User: The target is a DUF5348 domain-containing protein from Bacillus, possibly just one domain of it: MKKEMKVEVTEDFSIYDHTGKVLLQEFREGEQYDVKLNDDTWEFICGETVAAEYDQFGKLTVHDCFKVIQ

The starting binder is an antibody Fv: VH: QVQLQQSDAELVKPGASVKISCKASGYNFTDRQLHWVKQKPEQGLEWIGYINARYDKTKYNEKFKGKATLTADKSSSTAYMQLNSLTSEDSAVYFCKMNSKPYWGQGTTLTVSS VL: DIVMTQSQKFMSTSLGNRVSVTCKASQNVDIYVAWFQQKPGQSPKTLIYSASKRASGVPDRFTGSGSGTDFTLTINNVQSEDLAEYFCQQGEDLPYTFGGGTKLEIK

Co-folded model of the target and the binder:
Amino acid sequence: MKKEMKVEVTEDFSIYDHTGKVLLQEFREGEQYDVKLNDDTWEFICGETVAAEYDQFGKLTVHDCFKVIQ
Amino acid sequence: QVQLQQSDAELVKPGASVKISCKASGYNFTDRQLHWVKQKPEQGLEWIGYINARYDKTKYNEKFKGKATLTADKSSSTAYMQLNSLTSEDSAVYFCKMNSKPYWGQGTTLTVSS
Amino acid sequence: DIVMTQSQKFMSTSLGNRVSVTCKASQNVDIYVAWFQQKPGQSPKTLIYSASKRASGVPDRFTGSGSGTDFTLTINNVQSEDLAEYFCQQGEDLPYTFGGGTKLEIK
Repeated sequence: MKKEMKVEVTEDFSIYDHTGKVLLQEFREGEQYDVKLNDDTWEFICGETVAAEYDQFGKLTVHDCFKVIQ
Repeated sequence: QVQLQQSDAELVKPGASVKISCKASGYNFTDRQLHWVKQKPEQGLEWIGYINARYDKTKYNEKFKGKATLTADKSSSTAYMQLNSLTSEDSAVYFCKMNSKPYWGQGTTLTVSS
Repeated sequence: DIVMTQSQKFMSTSLGNRVSVTCKASQNVDIYVAWFQQKPGQSPKTLIYSASKRASGVPDRFTGSGSGTDFTLTINNVQSEDLAEYFCQQGEDLPYTFGGGTKLEIK
């Protein structure tokens, strides 16, 4: 089971708060991040968003706008 | 504790539309994909699609494109599935379920009858 | 679409016995199979994920095995509360298809 990886942003996108009005983070295509598995949630957190997670089948699912590069 | 609470059973006429809700509590709603499943006695279980509420991104089973529309309201932690142009074939129990944890909604029975 | 086939639609057994429910995928799905239990009038309950890993709170008498195309749910020491229908589902490729189900009856 992978617990660490490097991801790359595949297109520009932005993260807003729960109201949809406050910008929390911007991601630009080509940015790379080192991410670690959160053992409680089974997610790879990347700043204000989730880059990947282990799904209901135990399969690593990479969220839209990210790809795994290491 | 994690809970997925679905809206009440619906009785509707052919040609109408219906919107089934799934209210999440006990976890951060935007942290998980929420999946929808259809169950008919003769045809078993069918995966409809999922929504990722953080990005408002959806994936659909091709069979349900045009039939189902998945949306979410982050402020109320509620996912919705709208079913359009209802026929008797849409009569079923519909479940929402969490992606990465073994939690299912209680089901919403839809009956399409003239 | 990947077809998941549960060739046994009905199974009957006695308390304390071991039963095996099988599921065959039409193509390789690696280990990405989940098993569900559904009792009459209830929503499904996840028993197994990753072919062999028990979900939280599931008794250890439920075991899963297999990879690739052939998967088995084994129920050891069958209890009366195991009266249910059992489904497999694959998560390798969209759409995430289910098997047709196996109804277990307890004498």

Where does it sit?

Model: It lies across strands and loops of the target. The heavy chain (HC) meets Glu43, Gln56, His63 and Asp64, while the light chain (LC) surrounds Phe57 and reaches Lys59. Binder residues carry HC or LC, unlabelled residues are the target's, and numbering is sequential along each chain. All structures and binding changes here are computed, not measured experimentally.

User: What happens with HC M98N plus LC Y32H and V33Y?

Model: Together they are predicted to be neutral, so the starting design stays. LC Tyr32 in CDR-L1 covers Phe57, Gly58 and Lys59, whereas histidine retains only Lys59. Lys59 loses its salt bridge to LC Glu92 but gains a hydrogen bond to the LC Gly91 backbone, perhaps compensating. The other two positions only graze the target, before and after.

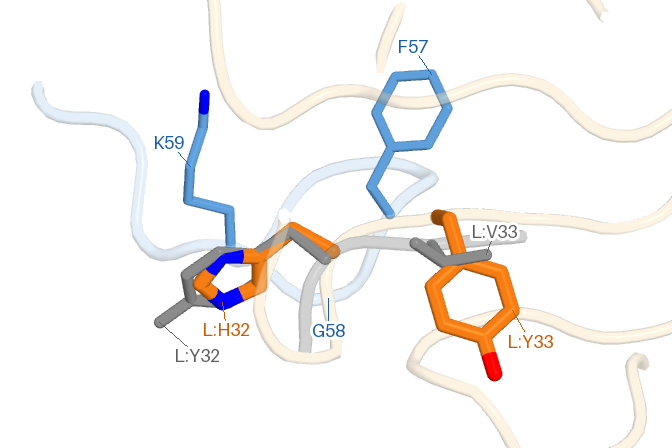
LC Y32H and V33Y near Phe57, Gly58 and Lys59, with old side chains gray, new ones orange and target residues blue. Dashes in these pictures mark polar contacts in a single prediction; the discussion ignores those that don't recur across predictions.

User: And HC Q33Y with Y55F?

Model: Predicted affinity rises, making this the best design so far. In CDR-H1, HC Gln33 has no stable contact, but tyrosine rests against Thr61 and His63, hydrogen-bonds to Asp64, and bonds to Glu53 through its backbone. In CDR-H2, HC Phe55 gives up the tyrosine's hydrogen bonds to Thr49 and Val50 and settles against Phe13, Asp64 and Cys65, a partly hydrophobic patch. Either substitution could contribute.

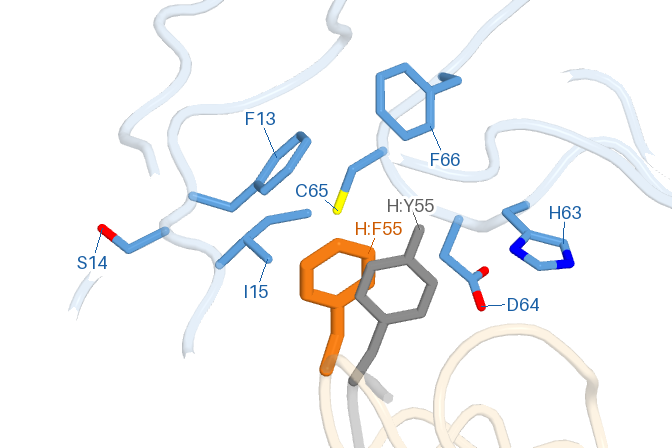
HC Y55F beside Phe13, His63, Asp64 and Cys65.

User: Building on that, what about HC F55L with LC G91T and Y96F?

Model: This variant is far less likely to bind, by the model, and is dropped. It cannot be placed reliably, so its contacts are unknown. Leucine shrinks the side chain facing Phe13, phenylalanine removes a hydroxyl near Phe57, and threonine adds bulk where LC Gly91 in CDR-L3 skims Phe57 and Lys59. Crowding is possible, but no single cause is isolated.

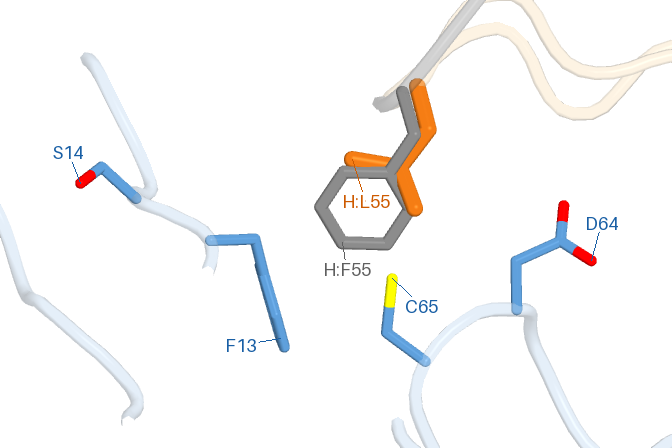
HC F55L near Phe13, Asp64 and Cys65.

User: How do HC D31A and R32H fare?

Model: The pair is predicted to be deleterious and is not kept. Alanine weakens the contact HC Asp31 makes with Val50. Histidine trades HC Arg32's salt bridge with Asp40 for hydrogen bonds to Glu43 and Glu53. Next door, HC Tyr33 loses its backbone bond to Glu53, suggesting that CDR-H1 shifts.

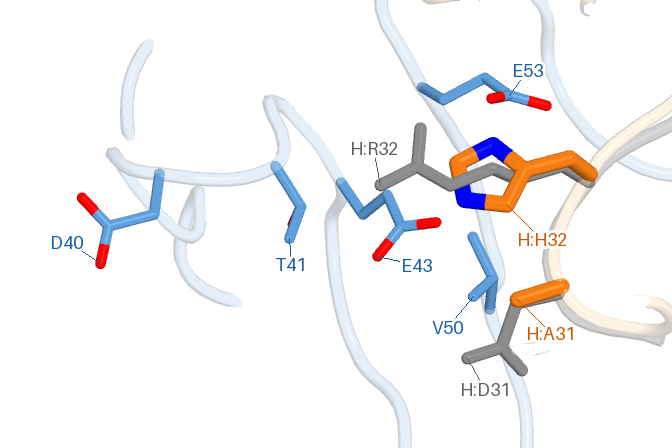
HC R32H and D31A near Asp40, Glu43, Val50 and Glu53.

User: What about HC Y33E and N99A?

Model: Predicted affinity falls, so both are discarded. Glutamate holds none of HC Tyr33's contacts, and its charge probably suits Glu53 and Asp64 poorly. In CDR-H3, alanine loses HC Asn99's hydrogen bonds to Glu53, Thr61 and Gln56.

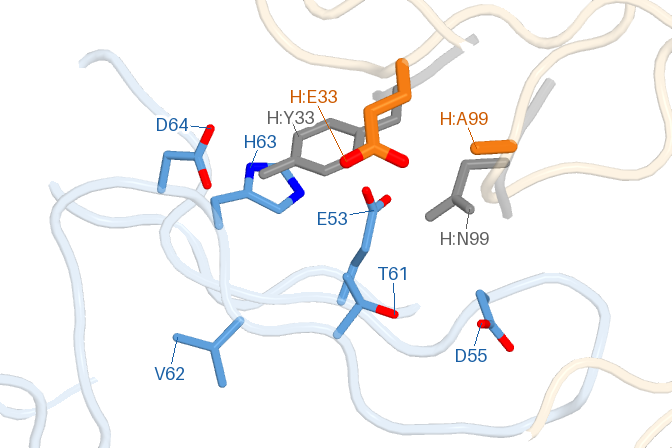
HC N99A and Y33E near Glu53, Thr61, His63 and Asp64.

User: And HC D31A alone?

Model: It gives a poorer predicted binder and is rejected. Alanine only brushes Val50, HC Arg32 switches from Asp40 to Glu43, and HC Tyr33 again loses its Glu53 bond. Aspartate may help position the loop, and its removal could account for the earlier result with R32H.

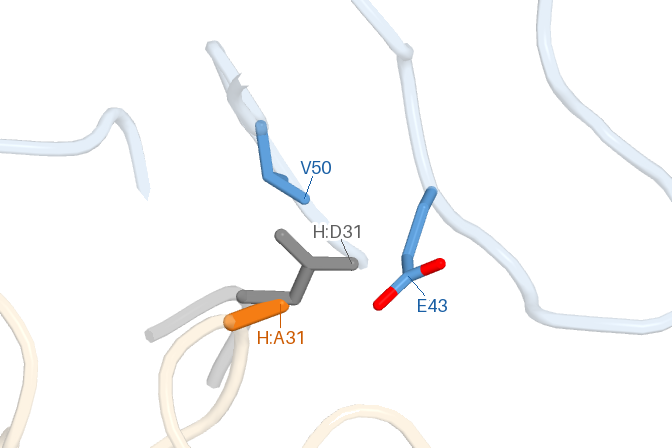
HC D31A beside Glu43 and Val50.

User: What do LC G91E and E92Q do?

Model: They are predicted to be very harmful and are dropped, with no trustworthy structure to inspect. Glutamine cannot form LC Glu92's salt bridge with Lys59, and glutamate may not fit where glycine sits beside Phe57.

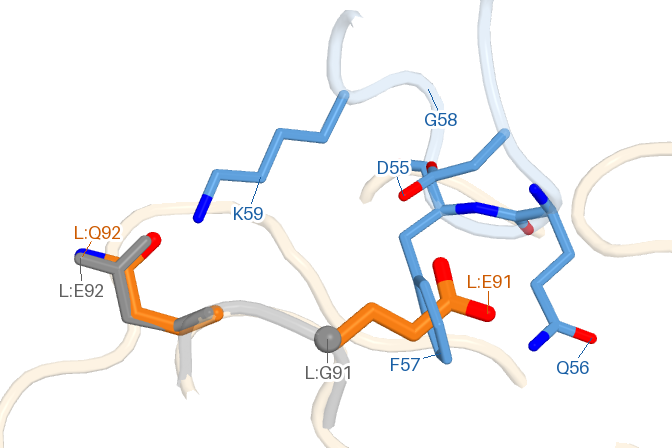
LC G91E and E92Q near Phe57 and Lys59, with the variant overlaid on the earlier design's pose.

User: How about LC Y32K with Q89E?

Model: The variant is less likely to bind, by the model, and is set aside. LC Glu89 keeps the glutamine's Phe57 contact and adds a hydrogen bond to Gln56. However, LC Lys32 loses the ring's contact with Gly58 and puts positive charge near Lys59, which may be unfavorable. HC contacts with Glu53 also slip.

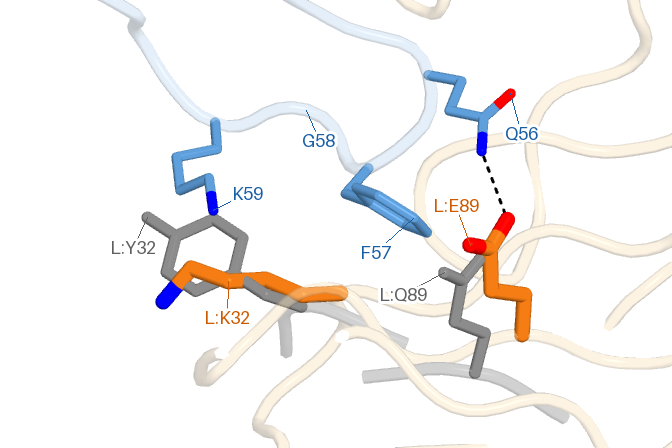
LC Y32K and Q89E near Gln56, Phe57, Gly58 and Lys59.

User: And LC Y32F?

Model: It is predicted to be harmless but no gain, so tyrosine stays. Phenylalanine covers the same Phe57, Gly58 and Lys59, suggesting the hydroxyl is dispensable.

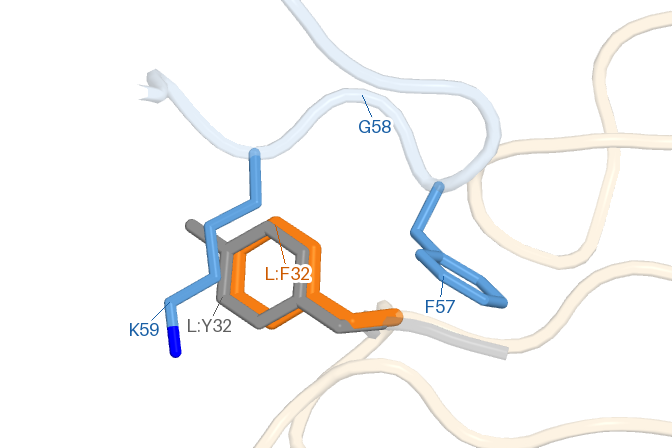
LC Y32F against Phe57, Gly58 and Lys59.

User: What about HC Y33N?

Model: Predicted affinity falls, and tyrosine is retained. Asparagine makes no lasting contact, and HC Asn52 loses its hydrogen bond to Asp64. Since even an uncharged replacement costs something, the ring's reach across Thr61 and His63 to Asp64 probably matters.

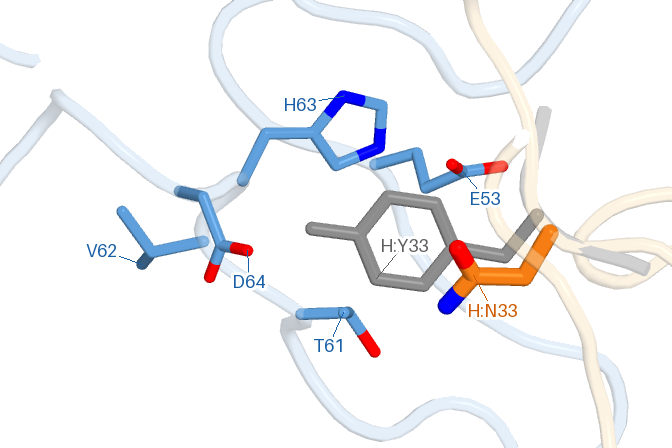
HC Y33N near Glu53, Thr61, His63 and Asp64.

User: What comes of HC R32H and F55M with LC Y96W?

Model: This is a better predicted binder and becomes the best design so far. HC His32 exchanges the Asp40 salt bridge for a hydrogen bond to Glu53, this time with HC Asp31 in place. HC Met55 leaves Asp64 but stays against Phe13 and Cys65, which suit its flexible, nonpolar chain. In CDR-L3, the larger ring of LC Trp96 keeps Phe57 and also reaches Asp55. Their individual shares are unknown.

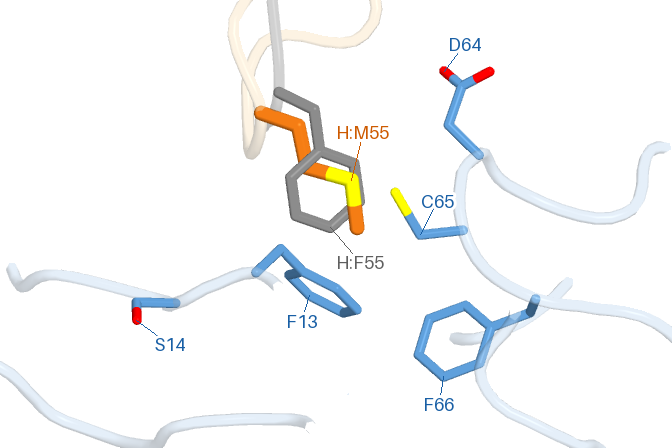
HC F55M beside Phe13, Asp64 and Cys65.

User: From there, what about HC K57T and S100T with LC G91D?

Model: The combination is predicted to be strongly deleterious, yields no dependable placement and is dropped. In CDR-H2, threonine cannot make HC Lys57's salt bridge with Glu11. In CDR-H3, HC Thr100 adds a methyl group near Glu53 and Asp55. LC Gly91 is again replaced, making it a recurring suspect, though never on its own.

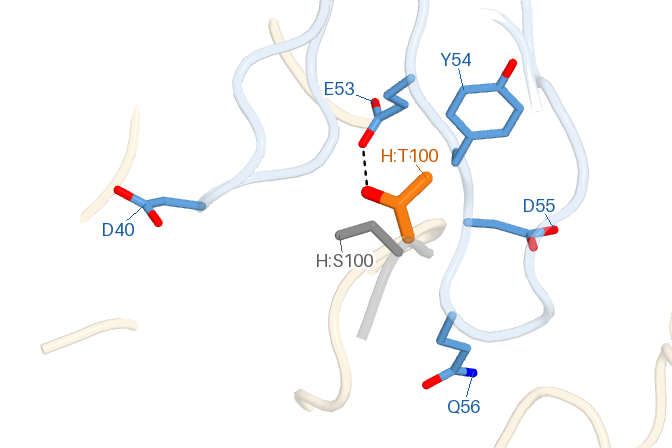
HC S100T near Glu53, Tyr54, Asp55 and Gln56.

User: And HC R54E?

Model: It is predicted to be beneficial, giving a new best design so far. HC Arg54 in CDR-H2 lies against Ile15 and Thr49, while glutamate keeps only Ile15. The contacts do not explain the gain.

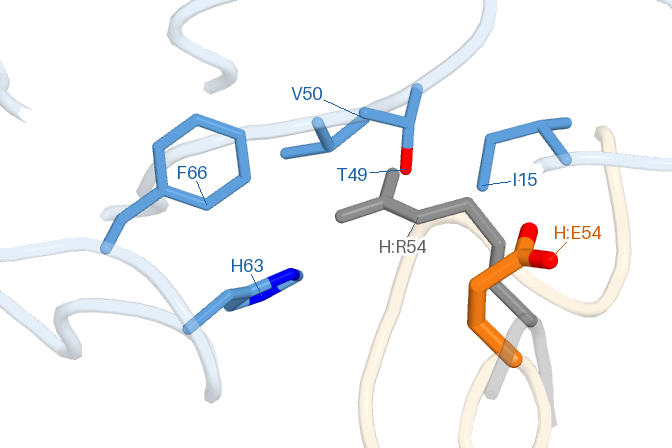
HC R54E near Ile15 and Thr49.

User: What if HC H32R, HC Y33Q and LC W96Y restore those starting residues?

Model: Predicted affinity falls sharply, so none is kept. HC Arg32 forms a salt bridge with Glu43 but lacks histidine's hold on Glu53. HC Gln33 merely skims Thr61, His63 and Asp64, and LC Tyr96 no longer reaches Asp55. Together, these losses plausibly explain the drop.

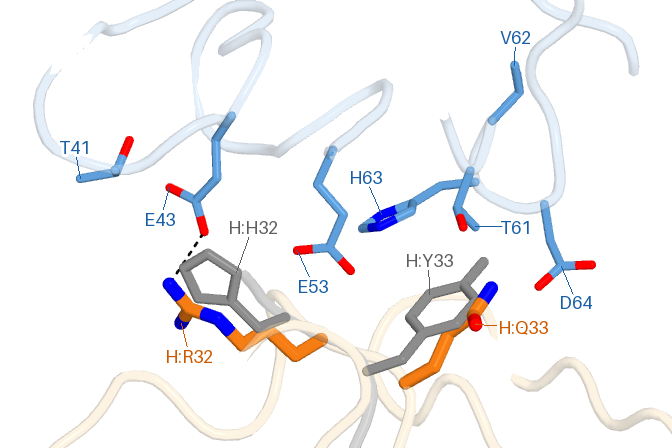
HC Y33Q and H32R near Glu43, Glu53, Thr61, His63 and Asp64.

User: How do HC E54Q and M55W fare with LC V33I?

Model: They make a much poorer predicted binder and are discarded. HC Gln54 has only a faint hold on Ile15. HC Trp55 keeps Phe13 and Cys65 and adds Asp64, while LC Ile33, like valine, hardly meets Phe57. Tryptophan's bulk or the lost charge might matter, but these modest contact changes do not explain so large a fall.

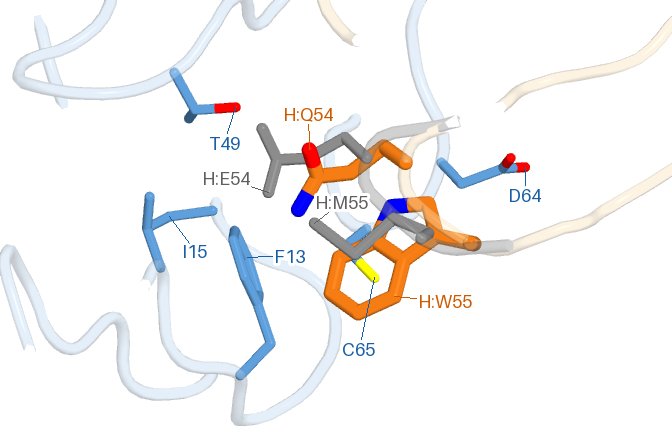
HC M55W and E54Q near Phe13, Ile15, Asp64 and Cys65.

User: Which design is best overall?

Model: The one carrying HC R32H, Q33Y, R54E and Y55M with LC Y96W. It is a far better predicted binder than the start, with a confidently modelled interface.

Its sequence is: VH: QVQLQQSDAELVKPGASVKISCKASGYNFTDHYLHWVKQKPEQGLEWIGYINAEMDKTKYNEKFKGKATLTADKSSSTAYMQLNSLTSEDSAVYFCKMNSKPYWGQGTTLTVSS VL: DIVMTQSQKFMSTSLGNRVSVTCKASQNVDIYVAWFQQKPGQSPKTLIYSASKRASGVPDRFTGSGSGTDFTLTINNVQSEDLAEYFCQQGEDLPWTFGGGTKLEIK

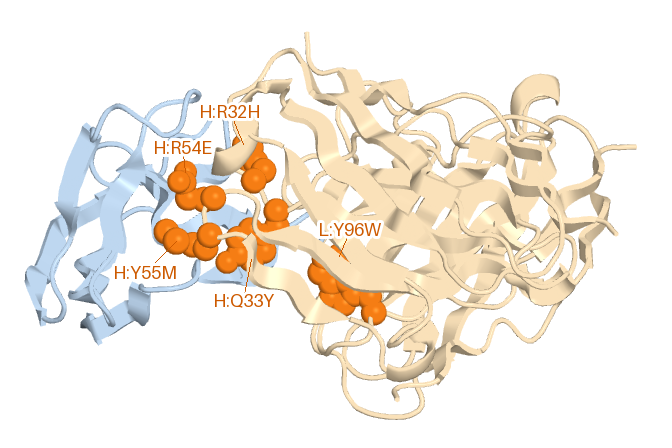
The final complex, with the target pale blue, the binder pale orange and side chains that differ from the start as orange spheres.

User: What does this target want from a binder?

Model: The predictions favor tyrosine at HC 33, spanning Thr61 and His63 to bond with Asp64, and hydrogen-bonding side chains around Glu53, such as HC His32 and Asn99. Single substitutions also support aspartate over alanine at HC 31 and glutamate over arginine at HC 54. The Phe13 and Cys65 patch appears to suit methionine or phenylalanine at HC 55. Around Phe57, the favored designs have aromatic rings, tyrosine or phenylalanine at LC 32 and tryptophan at LC 96, with LC Glu92 pairing with Lys59.

The predictions argue against ringless polar residues at HC 33. With less certainty, because these come only in combinations, they also disfavor lysine at LC 32, tryptophan at HC 55 and replacing glycine at LC 91.